User: How does a small protein grip a mostly helical surface where leucine, valine and methionine lie among serines, asparagines and charged groups? It has to cover the greasy parts while replacing the hydrogen bonds that polar groups lose with water. The target is a bacterial HTH marR-type domain-containing protein.

Target sequence: MTDTNQAPDTGAPLDSPTSEFCLRMARAWAALSRRLDSSLGSLHGISFADYQLLLSLQRAPGGRLRRVDLAEKLGLTASGVTRSLLPLEKIGLVGRQSDPRDARVGYAIITPAGSELVVNAGVVVHNVSRMLLGAPSREQIESTSTLLAQLGGNQ

Starting minibinder, 64 residues: SEEEKRRRKSFRRSLFDRARYLAETGKSKVSPEDKEIYVQLFEEYKVDDDEVSLEELEEYLAKA

Backbone model:
Amino acid sequence: MTDTNQAPDTGAPLDSPTSEFCLRMARAWAALSRRLDSSLGSLHGISFADYQLLLSLQRAPGGRLRRVDLAEKLGLTASGVTRSLLPLEKIGLVGRQSDPRDARVGYAIITPAGSELVVNAGVVVHNVSRMLLGAPSREQIESTSTLLAQLGGNQ
Amino acid sequence: SEEEKRRRKSFRRSLFDRARYLAETGKSKVSPEDKEIYVQLFEEYKVDDDEVSLEELEEYLAKA
Repeated sequence: MTDTNQAPDTGAPLDSPTSEFCLRMARAWAALSRRLDSSLGSLHGISFADYQLLLSLQRAPGGRLRRVDLAEKLGLTASGVTRSLLPLEKIGLVGRQSDPRDARVGYAIITPAGSELVVNAGVVVHNVSRMLLGAPSREQIESTSTLLAQLGGNQ
Repeated sequence: SEEEKRRRKSFRRSLFDRARYLAETGKSKVSPEDKEIYVQLFEEYKVDDDEVSLEELEEYLAKA
């Protein structure tokens, strides 16, 4: 029993610990997304996807990213990022900015209202995430994060 | 500090304004679980002489 924790997964497809981890991760993501969507919607009027978009801008130099870079970072198509930005622009959380040297380059930029919202919503995300996870050890978080980085990348 | 007090008031105000908006417009229902999160965070960020109160927040949440 103890030796299987360090051996490569050689089990049958239906019994594979590797496959089960990926299925559990998919279920975990769905549950996390539903809960954060609910709480962010109730407490701040944005979705979890909106929060992730705003956070990406907040962390970027100057609070801005080219729309193509934002789409890549969020795993969206060009039209997907446009659909995400329009409602946020309407309520004043993001703006648009053209590159004065190349009019074809469009930037999304976080506004002061958007920056304030990200900070406030971040408190909600932190507390809800802690409630969902309970009190995991640092080792648990680090080990799981390593596997997730292999699977989905570091964003 | 005065900066921390200002941040706490801003956070409490954002929650209060959202709860009031939902109560007044009926745009969406707030789950009992999220109502508990509202109250928990509102009280965690309590500051002296704040203009918004837990009692008022709870009145809005009851309508939402």

Expert: That balance can be examined one binder mutation at a time, comparing each variant with the reference, the best design so far. All structures and changes in binding described here are computed, not measured.

User: What does p.Ser28Met do? This binder loop serine has no lasting contact with the target.

Expert: The variant ranks higher and becomes the reference. Met28 rests against target Gly41 and Ser42, although binder Leu41 loses contact with target Val124. The longer side chain may help by reaching surface that serine leaves uncovered.

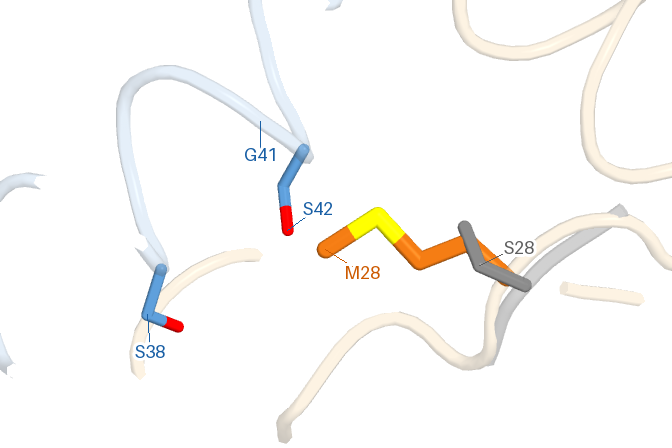
The p.Ser28Met site, with the old side chain gray, the new one orange, and target Ser38, Gly41 and Ser42 blue. Throughout, dashed lines are the polar contacts of just the one model drawn; the text follows the consensus of the predictions, so the two can differ.

User: In binder helix 1, Arg18 hydrogen-bonds to the backbone of target Gly41 and Ser42 and lies against Leu43. What about p.Arg18Tyr?

Expert: It is strongly disfavored by the calculation, so arginine stays. No reliable binding arrangement emerges. Perhaps the large, rigid ring cannot fit where flexible arginine reaches the backbone.

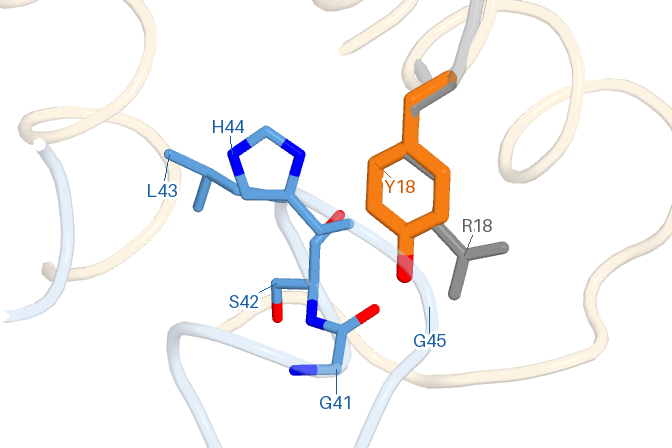
Mutation p.Arg18Tyr beside target Gly41, Ser42 and Leu43.

User: And p.Phe11Asn? On the same helix, Phe11 covers target Asn120 and Val123.

Expert: This comes out far behind in the prediction, with no dependable placement of the binder. A small polar amide probably cannot replace the ring's broad nonpolar face.

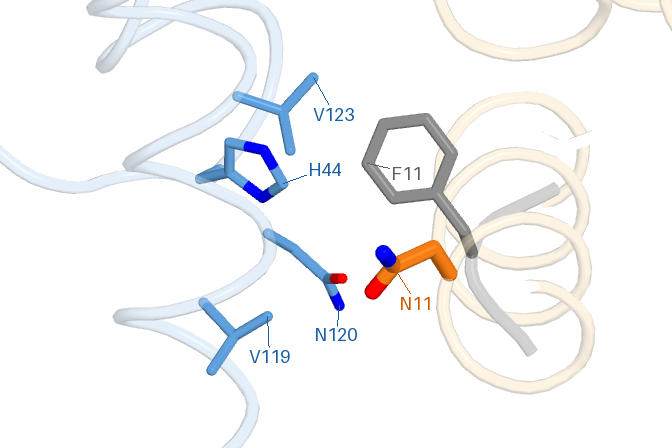
Mutation p.Phe11Asn near target Asn120 and Val123.

User: Asp34, in binder helix 2, forms a salt bridge with target Arg35 and hydrogen bonds with Ser38, Ser39 and Ser42. How does p.Asp34Asn fare?

Expert: The calculation favors it, and it is carried forward. Asn34 gives up the salt bridge, keeps the serine bonds and adds one to the backbone of target Ser38. Binder Leu41 also regains target Val124. An amide both donates and accepts hydrogen bonds, which plausibly suits this cluster better than a carboxylate that only accepts.

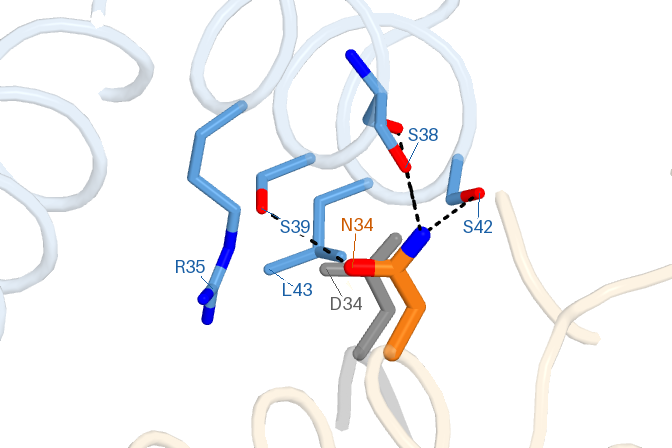
Mutation p.Asp34Asn among target Arg35, Ser38, Ser39 and Ser42.

User: Gln40, also in helix 2, only grazes target Met131. What happens with p.Gln40Met?

Expert: It ranks about level, and the reference keeps glutamine. Met40 does settle against target Met131, but that contact apparently adds little.

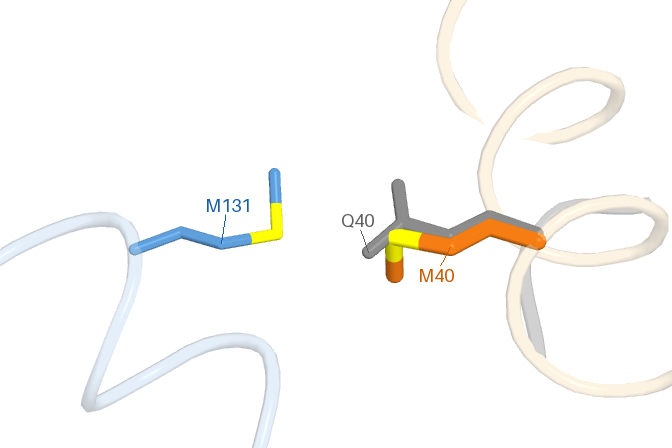
Mutation p.Gln40Met beside target Met131.

User: What of p.Asn34Thr, replacing the amide bonded to the target's serine cluster?

Expert: The variant ranks far lower and yields no trustworthy complex. Threonine branches close to the backbone and likely lacks the polar reach that asparagine and aspartate share. Asn34 remains.

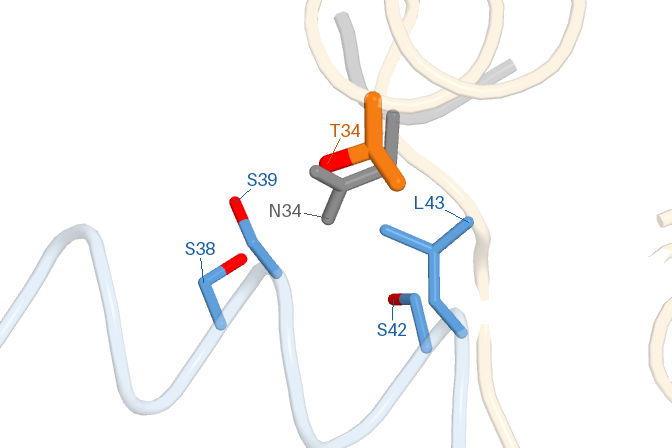
Mutation p.Asn34Thr facing target Ser38, Ser39 and Ser42.

User: Leu41 in binder helix 2 sits against target Val124 and Asn127. How about p.Leu41Arg?

Expert: The calculation heavily disfavors it, leaving the binder's position uncertain. Placing a long, charged side chain against the target's valines is probably costly, because the charge must shed water.

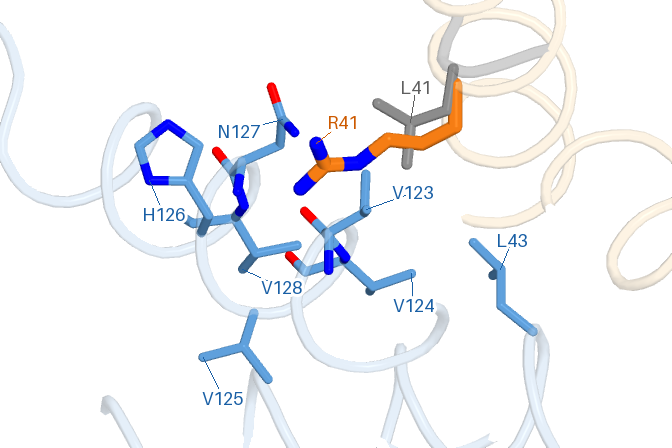
Mutation p.Leu41Arg near target Val124, Asn127 and Val128.

User: Binder Phe11 now touches target Asn120, Val123 and Val124. What does p.Phe11Thr give?

Expert: It ranks far below the reference. Thr11 merely brushes target Asn120 and misses both valines, suggesting that this position needs more nonpolar bulk.

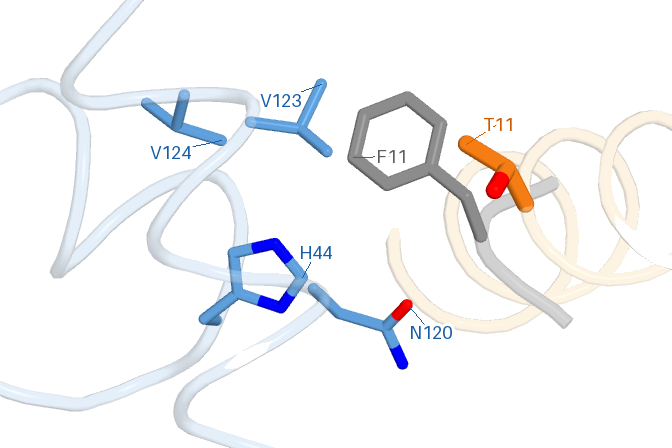
Mutation p.Phe11Thr with target Asn120, Val123 and Val124.

User: And p.Arg18Asn? The arginine currently bonds to the backbone of target Gly41 and Ser42 while leaning on Leu43 and His44.

Expert: That variant comes out behind and is set aside. Asn18 preserves these contacts except the bond to Gly41. Elsewhere, binder Ser14 meets target Asn120, and binder Asn34 bonds to target Arg35. The shorter reach at position 18 may outweigh those gains.

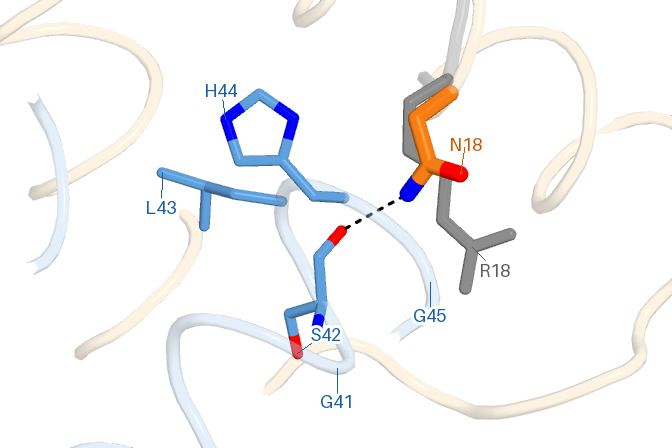
Mutation p.Arg18Asn alongside target Gly41, Ser42, Leu43 and His44.

User: What about p.Phe11Tyr, which adds a hydroxyl to the ring lying on target Asn120, Val123 and Val124?

Expert: It falls far behind in the prediction, and no convincing bound structure results. Aromatic character alone seems insufficient: the hydroxyl may crowd the site or be buried without a partner. Phe11 stays.

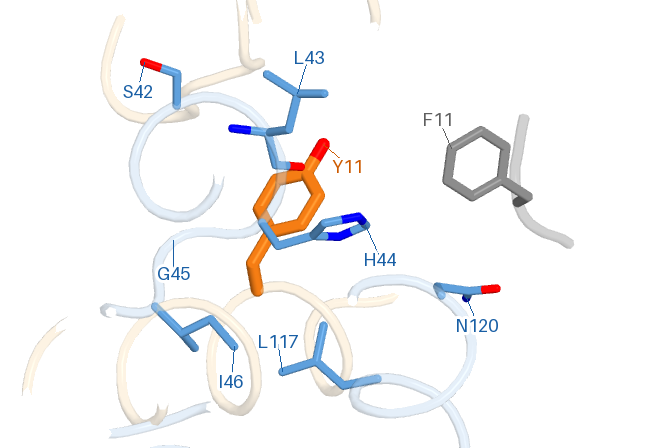
Mutation p.Phe11Tyr near target His44, Leu117 and Asn120.

User: Ile37 in binder helix 2 makes only glancing contact with target Arg35, Ser39, Leu43, Val128 and Met131. How does p.Ile37Leu compare?

Expert: It comes out ahead and joins the reference. Leu37 nestles against target Leu43 and Val128. The two side chains are isomers, so the likely explanation is shape, with leucine's branch sitting farther from the helix and nearer these nonpolar partners.

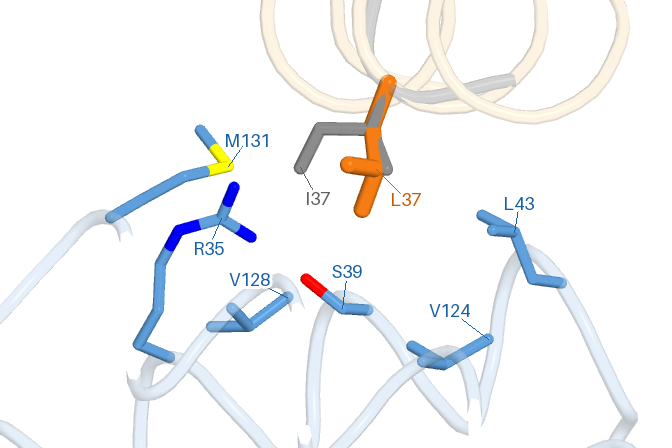
Mutation p.Ile37Leu among target Leu43, Val128 and Met131.

User: What follows from p.Leu41Asn, at the leucine touching target Val124 and Asn127?

Expert: The variant ranks lower, so leucine is retained. Asn41 and binder Glu44 both hydrogen-bond to target Asn127, but the Val124 contact disappears, as does the bond from binder Asn34 to target Ser42. The new polar contacts probably do not repay the lost hydrophobic packing.

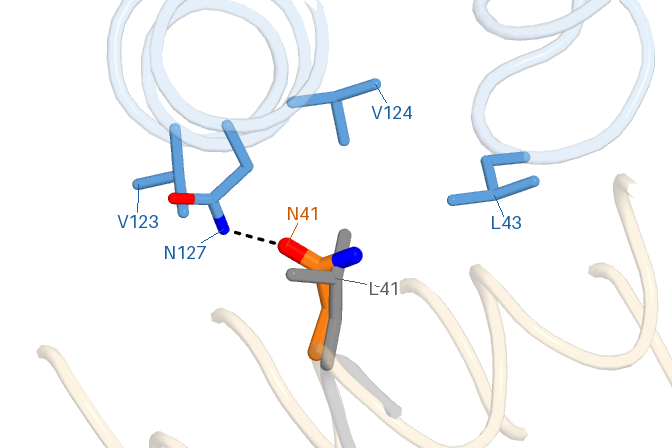
Mutation p.Leu41Asn beside target Val124 and Asn127.

User: And p.Met28Gly, removing the loop side chain that rests on target Gly41 and Ser42?

Expert: The prediction is roughly a tie, and Met28 stays. Gly28 has no persistent target contact. Binder Arg18 loses its backbone bonds and Asn34 its bond to target Ser39, while binder Leu37 gains contact with target Ser39 and Met131. That packing may compensate, but the contacts do not clearly explain why methionine outranks serine earlier yet only matches glycine here.

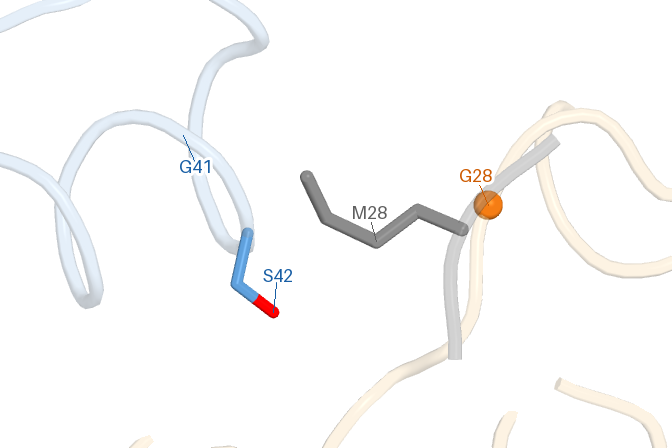
Mutation p.Met28Gly next to target Gly41 and Ser42.

User: Ser10 in binder helix 1 hydrogen-bonds to target Glu116 and Asn120. What does p.Ser10Thr change?

Expert: The ranking hardly moves, and serine is kept. Thr10 lies against target Glu116 without either bond, and binder Asn34 loses its bond to target Ser39. These bonds may be worth little over bonds to water.

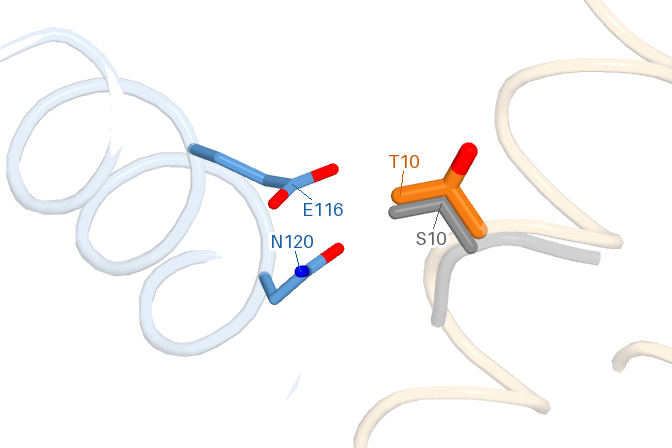
Mutation p.Ser10Thr with target Glu116 and Asn120.

User: How about p.Arg18His, at the arginine spanning target Gly41 through His44?

Expert: It is neither favored nor disfavored, so Arg18 remains. His18 still contacts target Leu43 and His44 but bonds to the backbone of Gly45 instead. Binder Leu37 gains target Met131, while binder Asn34 loses its bond to target Ser39. This compact ring seems to find an alternative fit unavailable to bulkier tyrosine or smaller asparagine.

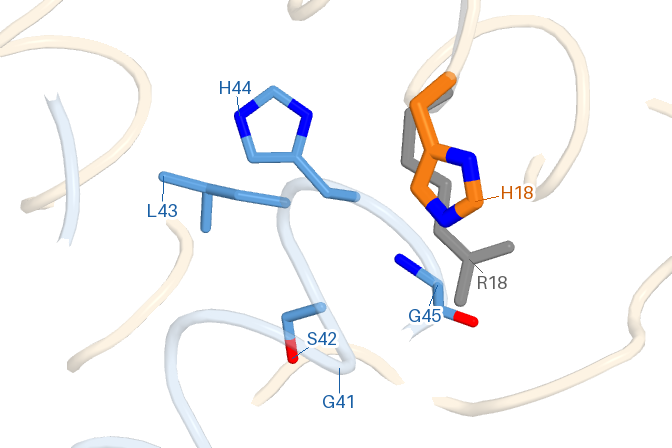
Mutation p.Arg18His near target Leu43, His44 and Gly45.

User: Leu15 in binder helix 1 touches target Leu43. What about p.Leu15Ile?

Expert: It is favored by the calculation and becomes the reference. Ile15 keeps the same partner, and neighboring binder Ser14 gains a hydrogen bond to target His44. The altered branching may shift the helix subtly, though the contacts at position 15 itself offer no explanation.

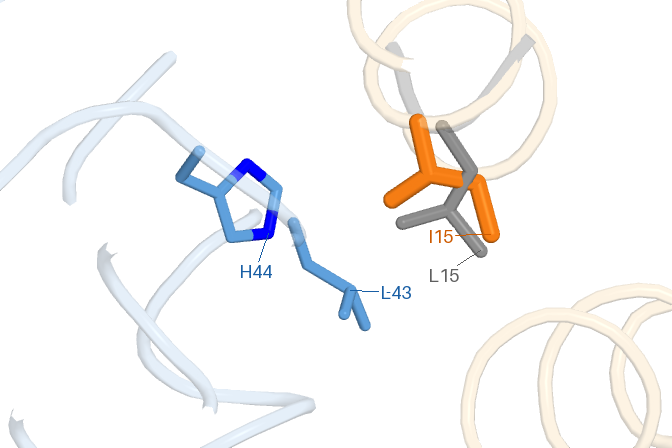
Mutation p.Leu15Ile beside target Leu43 and His44.

User: Which design ranks highest overall?

Expert: The one combining p.Leu15Ile, p.Ser28Met, p.Asp34Asn and p.Ile37Leu. It ranks far above the start, and its interface is predicted with confidence.

Its sequence: SEEEKRRRKSFRRSIFDRARYLAETGKMKVSPENKELYVQLFEEYKVDDDEVSLEELEEYLAKA

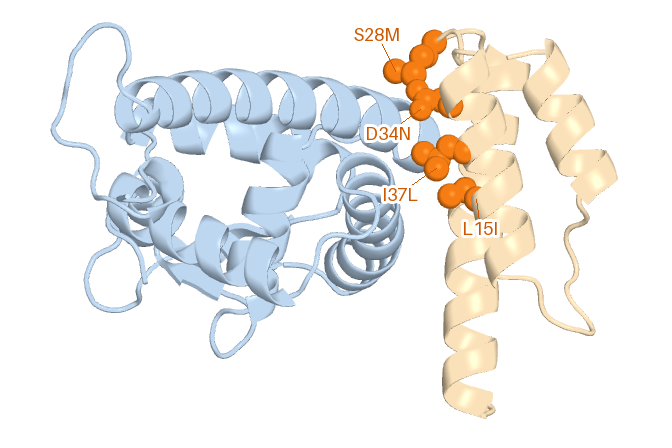
The whole final complex, with the target pale blue, the binder pale orange, and side chains differing from the start as orange spheres.

User: What does this target want from a binder, then?

Expert: The predictions favor closely fitted nonpolar side chains: Phe11 over target Asn120, Val123 and Val124, Leu41 against target Val124, and Ile15 and Leu37 around target Leu43. Beside them, they favor an amide at binder position 34 for the target's serines, and arginine or histidine at 18 to reach the target backbone.

Binder Glu33, Tyr38 and Tyr45 contact target Arg35, Ser42 and Val123, respectively, but no variant tests their importance. Binder positions 10 and 40 appear more tolerant, as does 28, where methionine ranks above serine but glycine can stand in.

The calculations argue against small polar residues or tyrosine at 11, arginine or asparagine at 41, threonine at 34, and tyrosine or asparagine at 18. Predicted binding seems to depend more on each side chain's shape and chemistry than on simply adding contacts.